User: How can an antibody grip a site made mostly of loops, where exposed aromatic rings and prolines lie among charges and bare backbone? The target is bacterial peptide-methionine (R)-S-oxide reductase, and the binder is an Fv.

Target: MSNDLTEEQKNILYNSGTEMPGTSNLLDEKRSGTYVSADKGLPVFRSETKFESGTGWPSFYDVNKENIIIKEDTSHGMIRKEILSKEGEHLGHVFNDGPNPTGLRYCINGLSLKFIPDED

Starting binder: VH: EVQLVESGGGLVQPGGSLRLSCAASGYNFIFGRMNWVRQAPGKGLEWVGWINPYSGTTTYAADFKRRFTFSLDTSKSTAYLQMNSLRAEDTAVYYCAKKIAPSPEGPIKKQVWGQGTLVTVSS VL: DIQMTQSPSSLSASVGDRVTITCSASQDVRSLLNWYQQKPGKAPKVLIYFADKLHSGVPSRFSGSGSGTDFTLTISSLQPEDFATYYCQQSNDYPWTFGQGTKVEIK

A model of the two together, with the target as the first chain:
């Protein structure tokens, strides 16, 4: 458990907050590595699945499915589902407008994640 | 309605400098990166780079990063391209372009380009 | 840098024809490839994003396919307003690079 979370991080993770687009320092992260949930440290995304979506939020086309929970959104005609870590951290949403191979776009609050670079 | 309007193009001598402007309206300026793309007469499109209006972070295509500088005036919703040490091969129409993502809950719906501004580098 | 090569450089076709334009990347770009249409004197417009996703407001006669290094834009029934130059562009790695363009002329 980390006691060094900011109030904004806590709001996103535990009050379903959303950061402003364009504000995440992870938008410019290009190194090989793993994105873990910010409080519980669960690995959720790999850098190989990260892509530029133009939305202003970190975007991934795939996820470590064992470490997330998907809550259904009542909207029809789209995959508009909330993504939480399996420990209950709100991360963001998933949409069906992403690139192959999955066709999915995980639209994620950068403040809900921390980046751990691969060691070489 | 989202609009981008370039200005500041014109005739300049080799070795000279010119600053282009991209005035944005109809959306929150800090949302998403501002791209610059150029097109030499009769040629294809060339990406120059982008600036993140929130962080100021920039990425340049390698050929430009020594001579071209992106900057912003967020109070005027305007992006700038400062071009220095201009060469004849820099003659082109310069565009700014942006993807608009108005909501974290919705898909990307719109990509916007300006009309372009012509830069001519000639003696 | 990732080189994008389009084929053909130009073509002439009649209204109603099926038109196919190809784009080859020098490296794997996954599915991060866009197609643009540009008419003389105008800025480019995006037609297709992520290789096969139709941009909002684009007629359904346009379609895209491919992944990895080889991509195709198809116009199923060419219309008079489709006279334009078409560009592919990869967004996988910086710098983002465009193909040289394919000019489509209506007979």
């Amino acid at each position: 458990m980390s006691n060094d979370l900011t109030e904004e991080q806590k709001n996103i993770l535990y009050n379903s907050g959303t950061e402003m687009p364009g504000t995440s320092n992870l938008l410019d992260e290009k190194r090989s590595g793993t994105y873990v949930s910010a409080d519980k440290g669960l690995p959720v995304f790999r850098s190989e699945t990260k892509f530029e979506s133009g939305t202003g939020w970190p975007s991934f086309y795939d996820v470590n499915k064992e470490n997330i929970i998907i809550k259904e959104d009542t909207s029809h005609g789209m995959i508009r589902k909330e993504i939480l870590s399996k420990e209950g951290e709100h991360l963001g949403h998933v949409f069906n407008d992403g690139p192959n191979p999955t066709g999915l776009r995980y639209c994620i609050n950068g403040l809900s994640l921390k980046f751990i670079p691969d060691e070489d | 309605e989202v609009q981008l309007v370039e200005s500041g193009g014109g005739l300049v001598q080799p070795g000279g400098s010119l600053r282009l402007s991209c005035a944005a309206s109809g959306y929150n300026f800090i949302f998403g990166r501002m791209n610059w793309v150029r097109q030499a007469p009769g040629k294809g499109l060339e990406w120059v780079g982008w600036i993140n209006p929130y962080s100021g972070t920039t990425t340049y295509a390698a050929d430009f990063k020594r001579r071209f500088t992106f900057s912003l005036d967020t109070s005027k919703s305007t992006a700038y391209l400062q071009m220095n040490s201009l060469r004849a091969e820099d003659t082109a129409v310069y565009y700014c372009a942006k993807k608009i993502a108005p909501s974290p809950e919705g898909p990307i719906k719109k990509q916007v380009w300006g009309q372009g501004t012509l830069v001519t580098v000639s003696s | 840098d990732i080189q994008m090569t389009q084929s053909p450089s130009s073509l002439s076709a009649s209204v109603g024809d099926r038109v196919t334009i190809t784009c080859s990347a020098s490296q794997d770009v996954r599915s991060l490839l866009n197609w643009y249409q540009q008419k003389p004197g105008k800025a480019p417009k995006v037609l297709i994003y992520f290789a096969d996703k139709l941009h909002s407001g684009v007629p359904s006669r346009f379609s895209g396919s491919g992944s990895g290094t080889d991509f195709t834009l198809t116009i199923s029934s060419l219309q008079p307003e489709d006279f334009a130059t078409y560009y592919c562009q990869q967004s996988n790695d910086y710098p983002w690079t465009f193909g040289q363009g394919t000019k489509v002329e209506i007979k």

Reply: It has to cover the greasy patches while giving polar groups partners to replace water. The structures and binding effects described here, however plausible, are computed rather than measured. H: and L: mark the binder's heavy and light chains, and unprefixed residues are the target's. Numbering runs sequentially along each chain.

User: L:Phe50 rests against Phe51, Asp97, Gly98 and Pro99, and L:Tyr94 against Lys30. Evaluate the effect of L:p.Phe50Leu + L:p.Tyr94Lys on predicted affinity.

Reply: Predicted affinity decreases sharply, and no reliable pose emerges. Losing a broad ring or bringing a positive charge near Lys30 could each be responsible. The starting design remains the current lead.

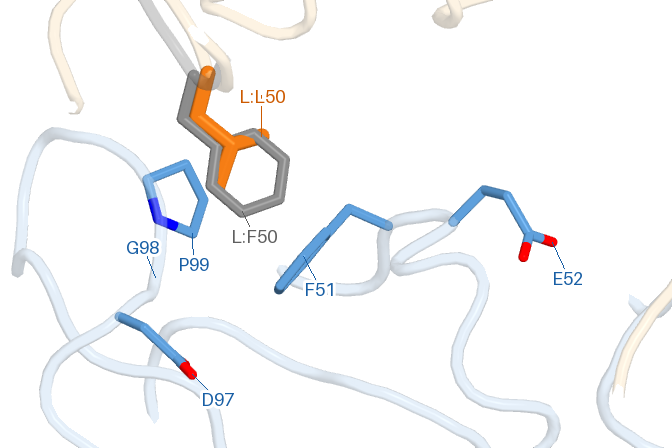
L:p.Phe50Leu near Phe51 and Asp97 to Pro99, with the old side chain gray, the new one orange and target residues blue. Throughout, dashed lines are the polar contacts of just the one model drawn; the text follows the consensus of the predictions, so the two can differ.

User: H:Glu105 makes a salt bridge and a backbone hydrogen bond with Arg80, while L:Ser31 touches Asn100. Does H:p.Glu105Asp + L:p.Ser31Lys sacrifice modelled binding strength?

Reply: Yes, much of the predicted strength is sacrificed, and the binder's placement is uncertain. Aspartate may be too short to reach Arg80, or lysine may crowd Asn100.

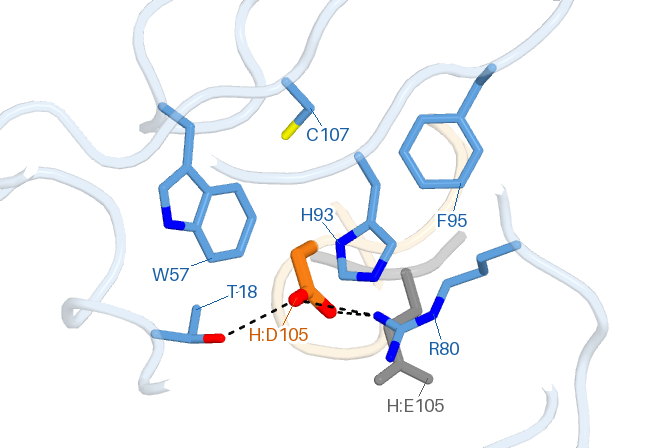
H:p.Glu105Asp with target Trp57, Arg80 and His93.

User: Would L:p.Ser31Val alone, at that Asn100 contact, be a step backward?

Reply: Yes, predicted binding worsens greatly, leaving no dependable structure. A small polar side chain may suit this spot, which would fit the results with both valine and lysine.

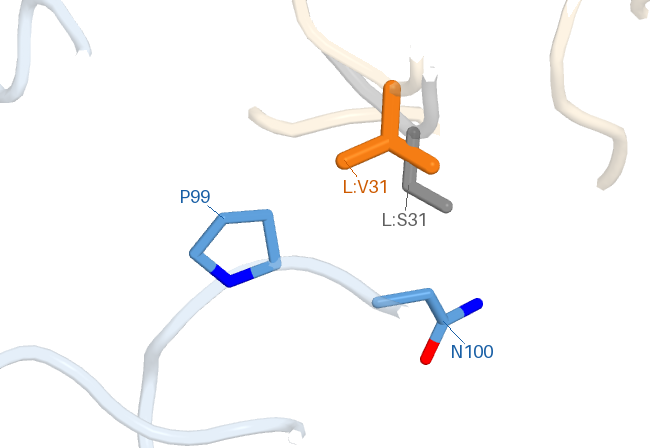
L:p.Ser31Val beside target Pro99 and Asn100.

User: H:Phe31, in the first heavy-chain binding loop, covers Met20 and Pro21. Following H:p.Phe31Tyr, how does the variant compare with the current lead?

Reply: It is predicted to bind comparably. Tyrosine covers the same residues, so the ring probably does the work and the hydroxyl adds little. The swap is not kept.

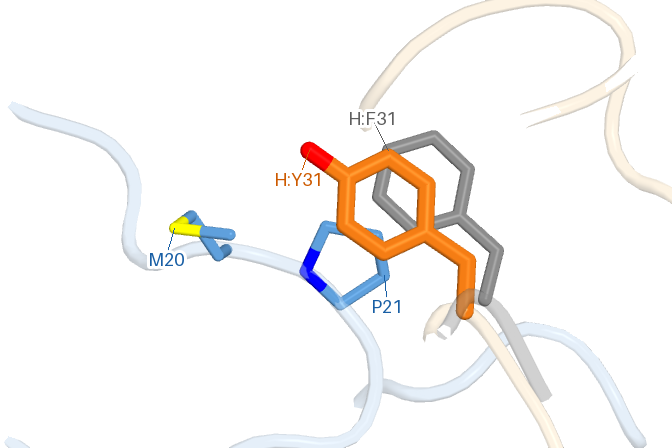
H:p.Phe31Tyr beside target Met20 and Pro21.

User: Return to L:Phe50, lying against Phe51 and Asp97 to Pro99. If L:p.Phe50Val were the only difference from the current lead, would binding remain the same?

Reply: No, it is expected to decrease steeply. There is no trustworthy pose, but valine, like leucine earlier, plausibly lacks the flat surface to span this patch.

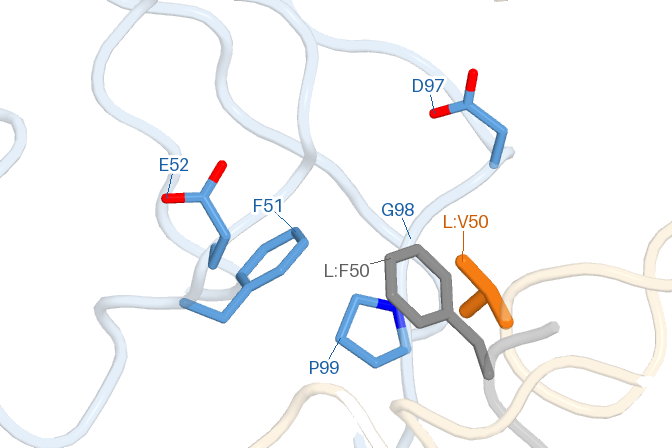
L:p.Phe50Val with target Phe51, Asp97, Gly98 and Pro99.

User: H:Tyr54 leans on Thr23, and H:Ile108 grazes Ser53, Thr55, Asp97 and Arg105. Evaluate the effect of H:p.Tyr54Phe + H:p.Ile108Arg.

Reply: Computed affinity falls a long way, and the new contacts are unresolved. The added arginine might be crowded or repelled by Arg105, though the missing hydroxyl could matter too.

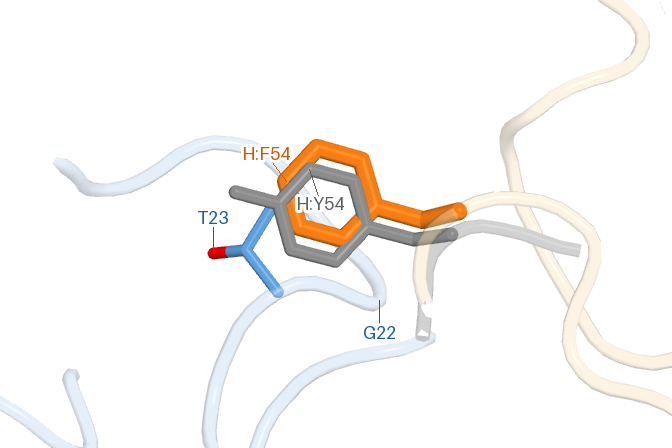
H:p.Tyr54Phe beside target Gly22 and Thr23.

User: L:Leu32, in the first light-chain loop, nestles against Phe51 and Pro99. Does L:p.Leu32Asp sacrifice predicted strength?

Reply: Yes, the predicted loss is large, with no convincing arrangement of the complex. A carboxylate would probably pay to shed water against these nonpolar rings and get little back.

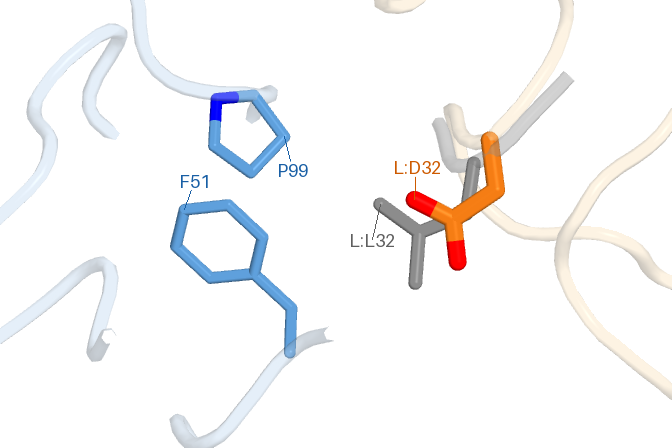
L:p.Leu32Asp beside target Phe51 and Pro99.

User: H:Ser103 only brushes Trp57, while L:Leu32 meets Phe51 and Pro99. Would H:p.Ser103Val + L:p.Leu32Trp be a step backward?

Reply: Yes, modelled binding is far worse, and the pose is unreliable. Tryptophan may be too bulky for leucine's place, but its effect cannot be separated from valine's.

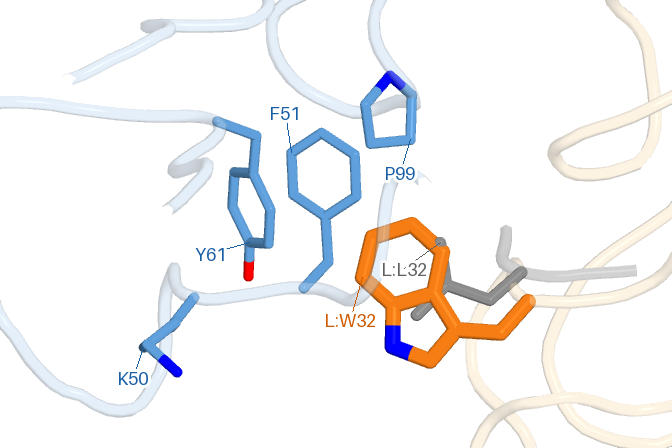
L:p.Leu32Trp with target Lys50, Phe51, Tyr61 and Pro99.

User: H:Ser55, in the second heavy-chain loop, scarcely reaches Asp28, and H:Lys99, in the third, lies against Gly54. Following H:p.Ser55Arg + H:p.Lys99Tyr, how does the variant compare with the current lead?

Reply: It is predicted to bind better and becomes the current lead, carrying both swaps. H:Arg55 forms a salt bridge with Asp28, hydrogen-bonds to the Thr23 backbone and contacts Asn25, while H:Tyr99 sits on Gly54. Arginine's reach and charge may help, as may a flat ring over glycine, but neither is isolated here.

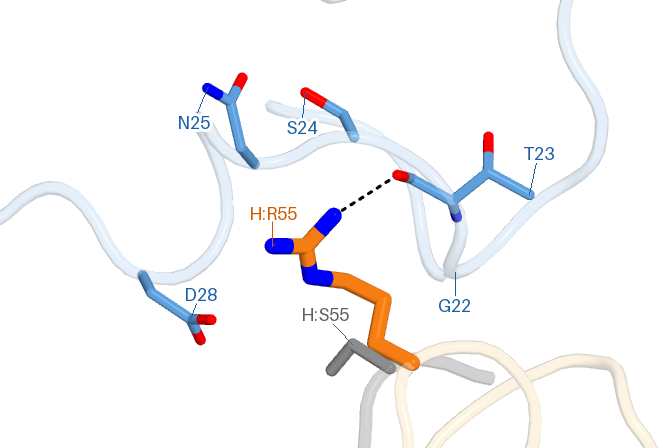
H:p.Ser55Arg with target Thr23, Asn25 and Asp28.

User: If L:p.Leu32Tyr, again at the Phe51 and Pro99 contact, were the only difference from this new lead, would binding remain the same?

Reply: No, the prediction is a large decrease, without a credible pose. Taken with aspartate and tryptophan, this suggests a place for a nonpolar side chain of moderate size.

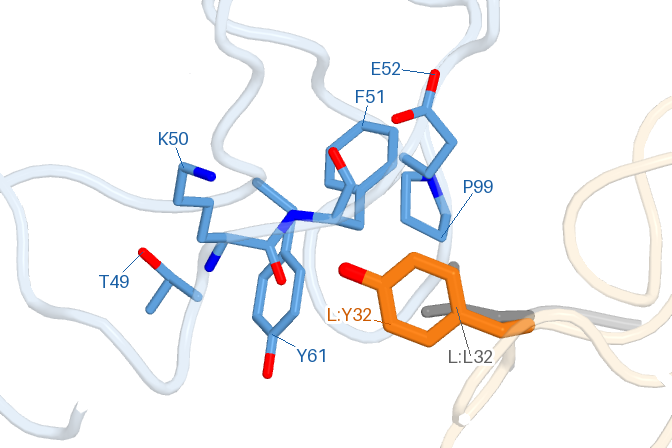
L:p.Leu32Tyr laid onto the earlier design's pose, with target Phe51, Tyr61 and Pro99.

User: H:Arg55 now engages Thr23, Asn25 and Asp28. Evaluate the effect of H:p.Arg55Tyr.

Reply: Predicted affinity decreases greatly. Tyrosine hydrogen-bonds to the Thr23 and Asn25 backbone and lies against Ser24 and Asn25, but the Asp28 salt bridge is gone. Neutral contacts apparently cannot replace a positive charge near that acid, so arginine stays.

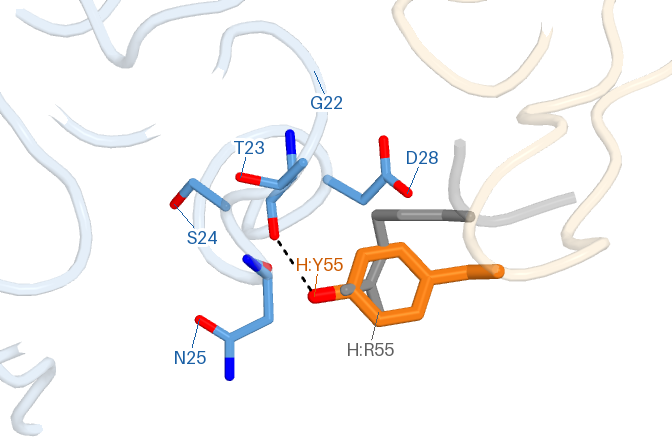
H:p.Arg55Tyr with target Thr23, Ser24, Asn25 and Asp28.

User: L:Arg30 hydrogen-bonds to the backbone of Glu48 and Lys50. Does L:p.Arg30Tyr sacrifice computed strength?

Reply: Yes, a great deal in the prediction, and the binder cannot be placed with confidence. A single hydroxyl probably cannot bridge backbone carbonyls as arginine's several donors can.

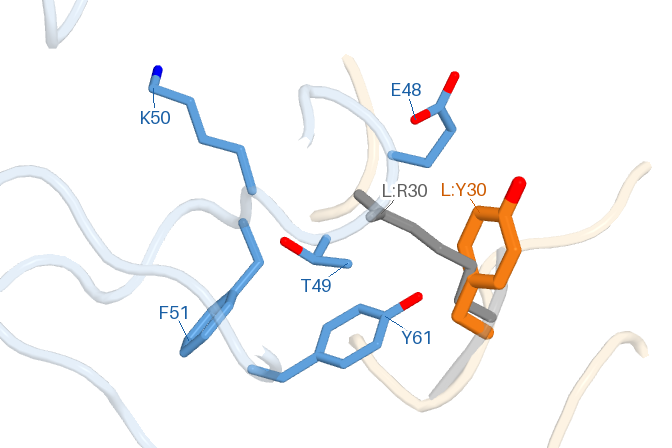
L:p.Arg30Tyr with target Glu48, Lys50 and Tyr61.

User: L:Trp96, in the third light-chain loop, presses on Glu52. Would L:p.Trp96Tyr be a step backward?

Reply: No, it is a predicted step forward and joins the current lead. Tyrosine only skims Lys30 and Glu52, while elsewhere H:Glu105 gains contact with Trp57. The local contacts do not explain the gain; perhaps a smaller ring lets neighboring loops settle.

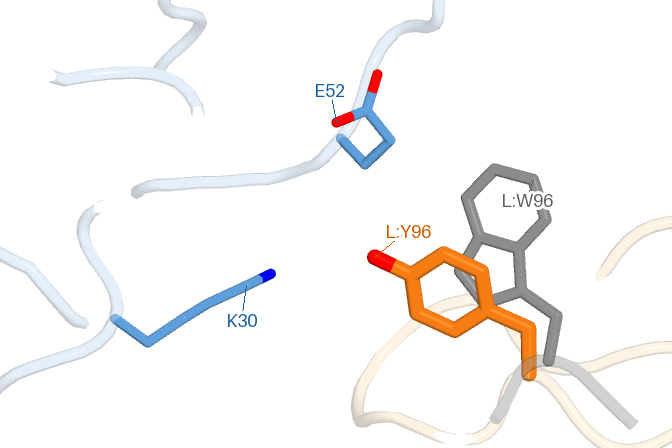
L:p.Trp96Tyr beside target Lys30 and Glu52.

User: H:Ser103, in the third heavy-chain loop, has no consistent target contact at this stage. Following H:p.Ser103Phe, how does the variant compare with the current lead?

Reply: It is predicted to bind better, and the swap is kept. Phenylalanine reaches Met20, Pro21 and Trp57, probably burying a hydrophobic patch that serine leaves open. The earlier valine came paired with another swap, so it says little about this position.

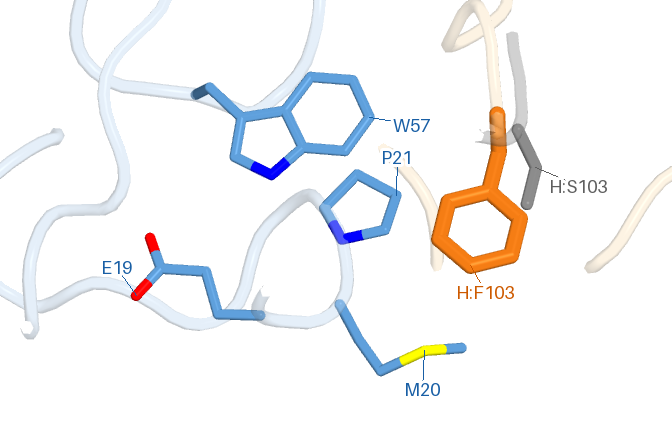
H:p.Ser103Phe with target Met20, Pro21 and Trp57.

User: Which design is best overall?

Reply: The one carrying H:p.Ser55Arg + H:p.Lys99Tyr + H:p.Ser103Phe + L:p.Trp96Tyr. It is predicted to bind far better than the start, with a confidently modelled interface.

Final binder: VH: EVQLVESGGGLVQPGGSLRLSCAASGYNFIFGRMNWVRQAPGKGLEWVGWINPYRGTTTYAADFKRRFTFSLDTSKSTAYLQMNSLRAEDTAVYYCAKYIAPFPEGPIKKQVWGQGTLVTVSS VL: DIQMTQSPSSLSASVGDRVTITCSASQDVRSLLNWYQQKPGKAPKVLIYFADKLHSGVPSRFSGSGSGTDFTLTISSLQPEDFATYYCQQSNDYPYTFGQGTKVEIK

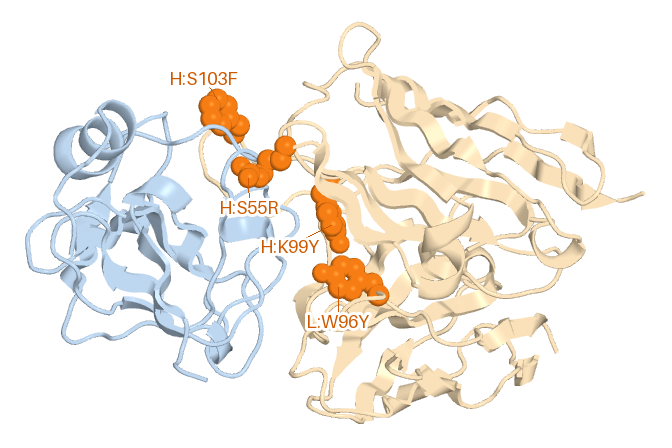
The whole final complex, with the target pale blue, the binder pale orange and side chains that differ from the start as orange spheres.

User: What does this target want from a binder?

Reply: The predictions favor nonpolar cover on two patches. Met20 and Pro21 take aromatic rings from H:Phe31, where tyrosine also serves, and H:Phe103, which extends to Trp57. Phe51 and Pro99 take the broad ring of L:Phe50 and the medium-sized L:Leu32.

Around these, they favor long hydrogen-bond donors: L:Arg30 for the Glu48 and Lys50 backbone, and H:Arg55 for the Thr23 backbone. In the final model H:Arg55 no longer bridges to Asp28, though the untested H:Arg33 still pairs with Asp28 and Glu52. H:Tyr99, H:Glu105 and H:Ile108 also line the interface, but no swap isolates them. L:Tyr96 is preferred to tryptophan.

They disfavor shrinking L:Phe50, putting an acid or a large ring in place of L:Leu32, enlarging L:Ser31, and trading L:Arg30 or H:Arg55 for tyrosine.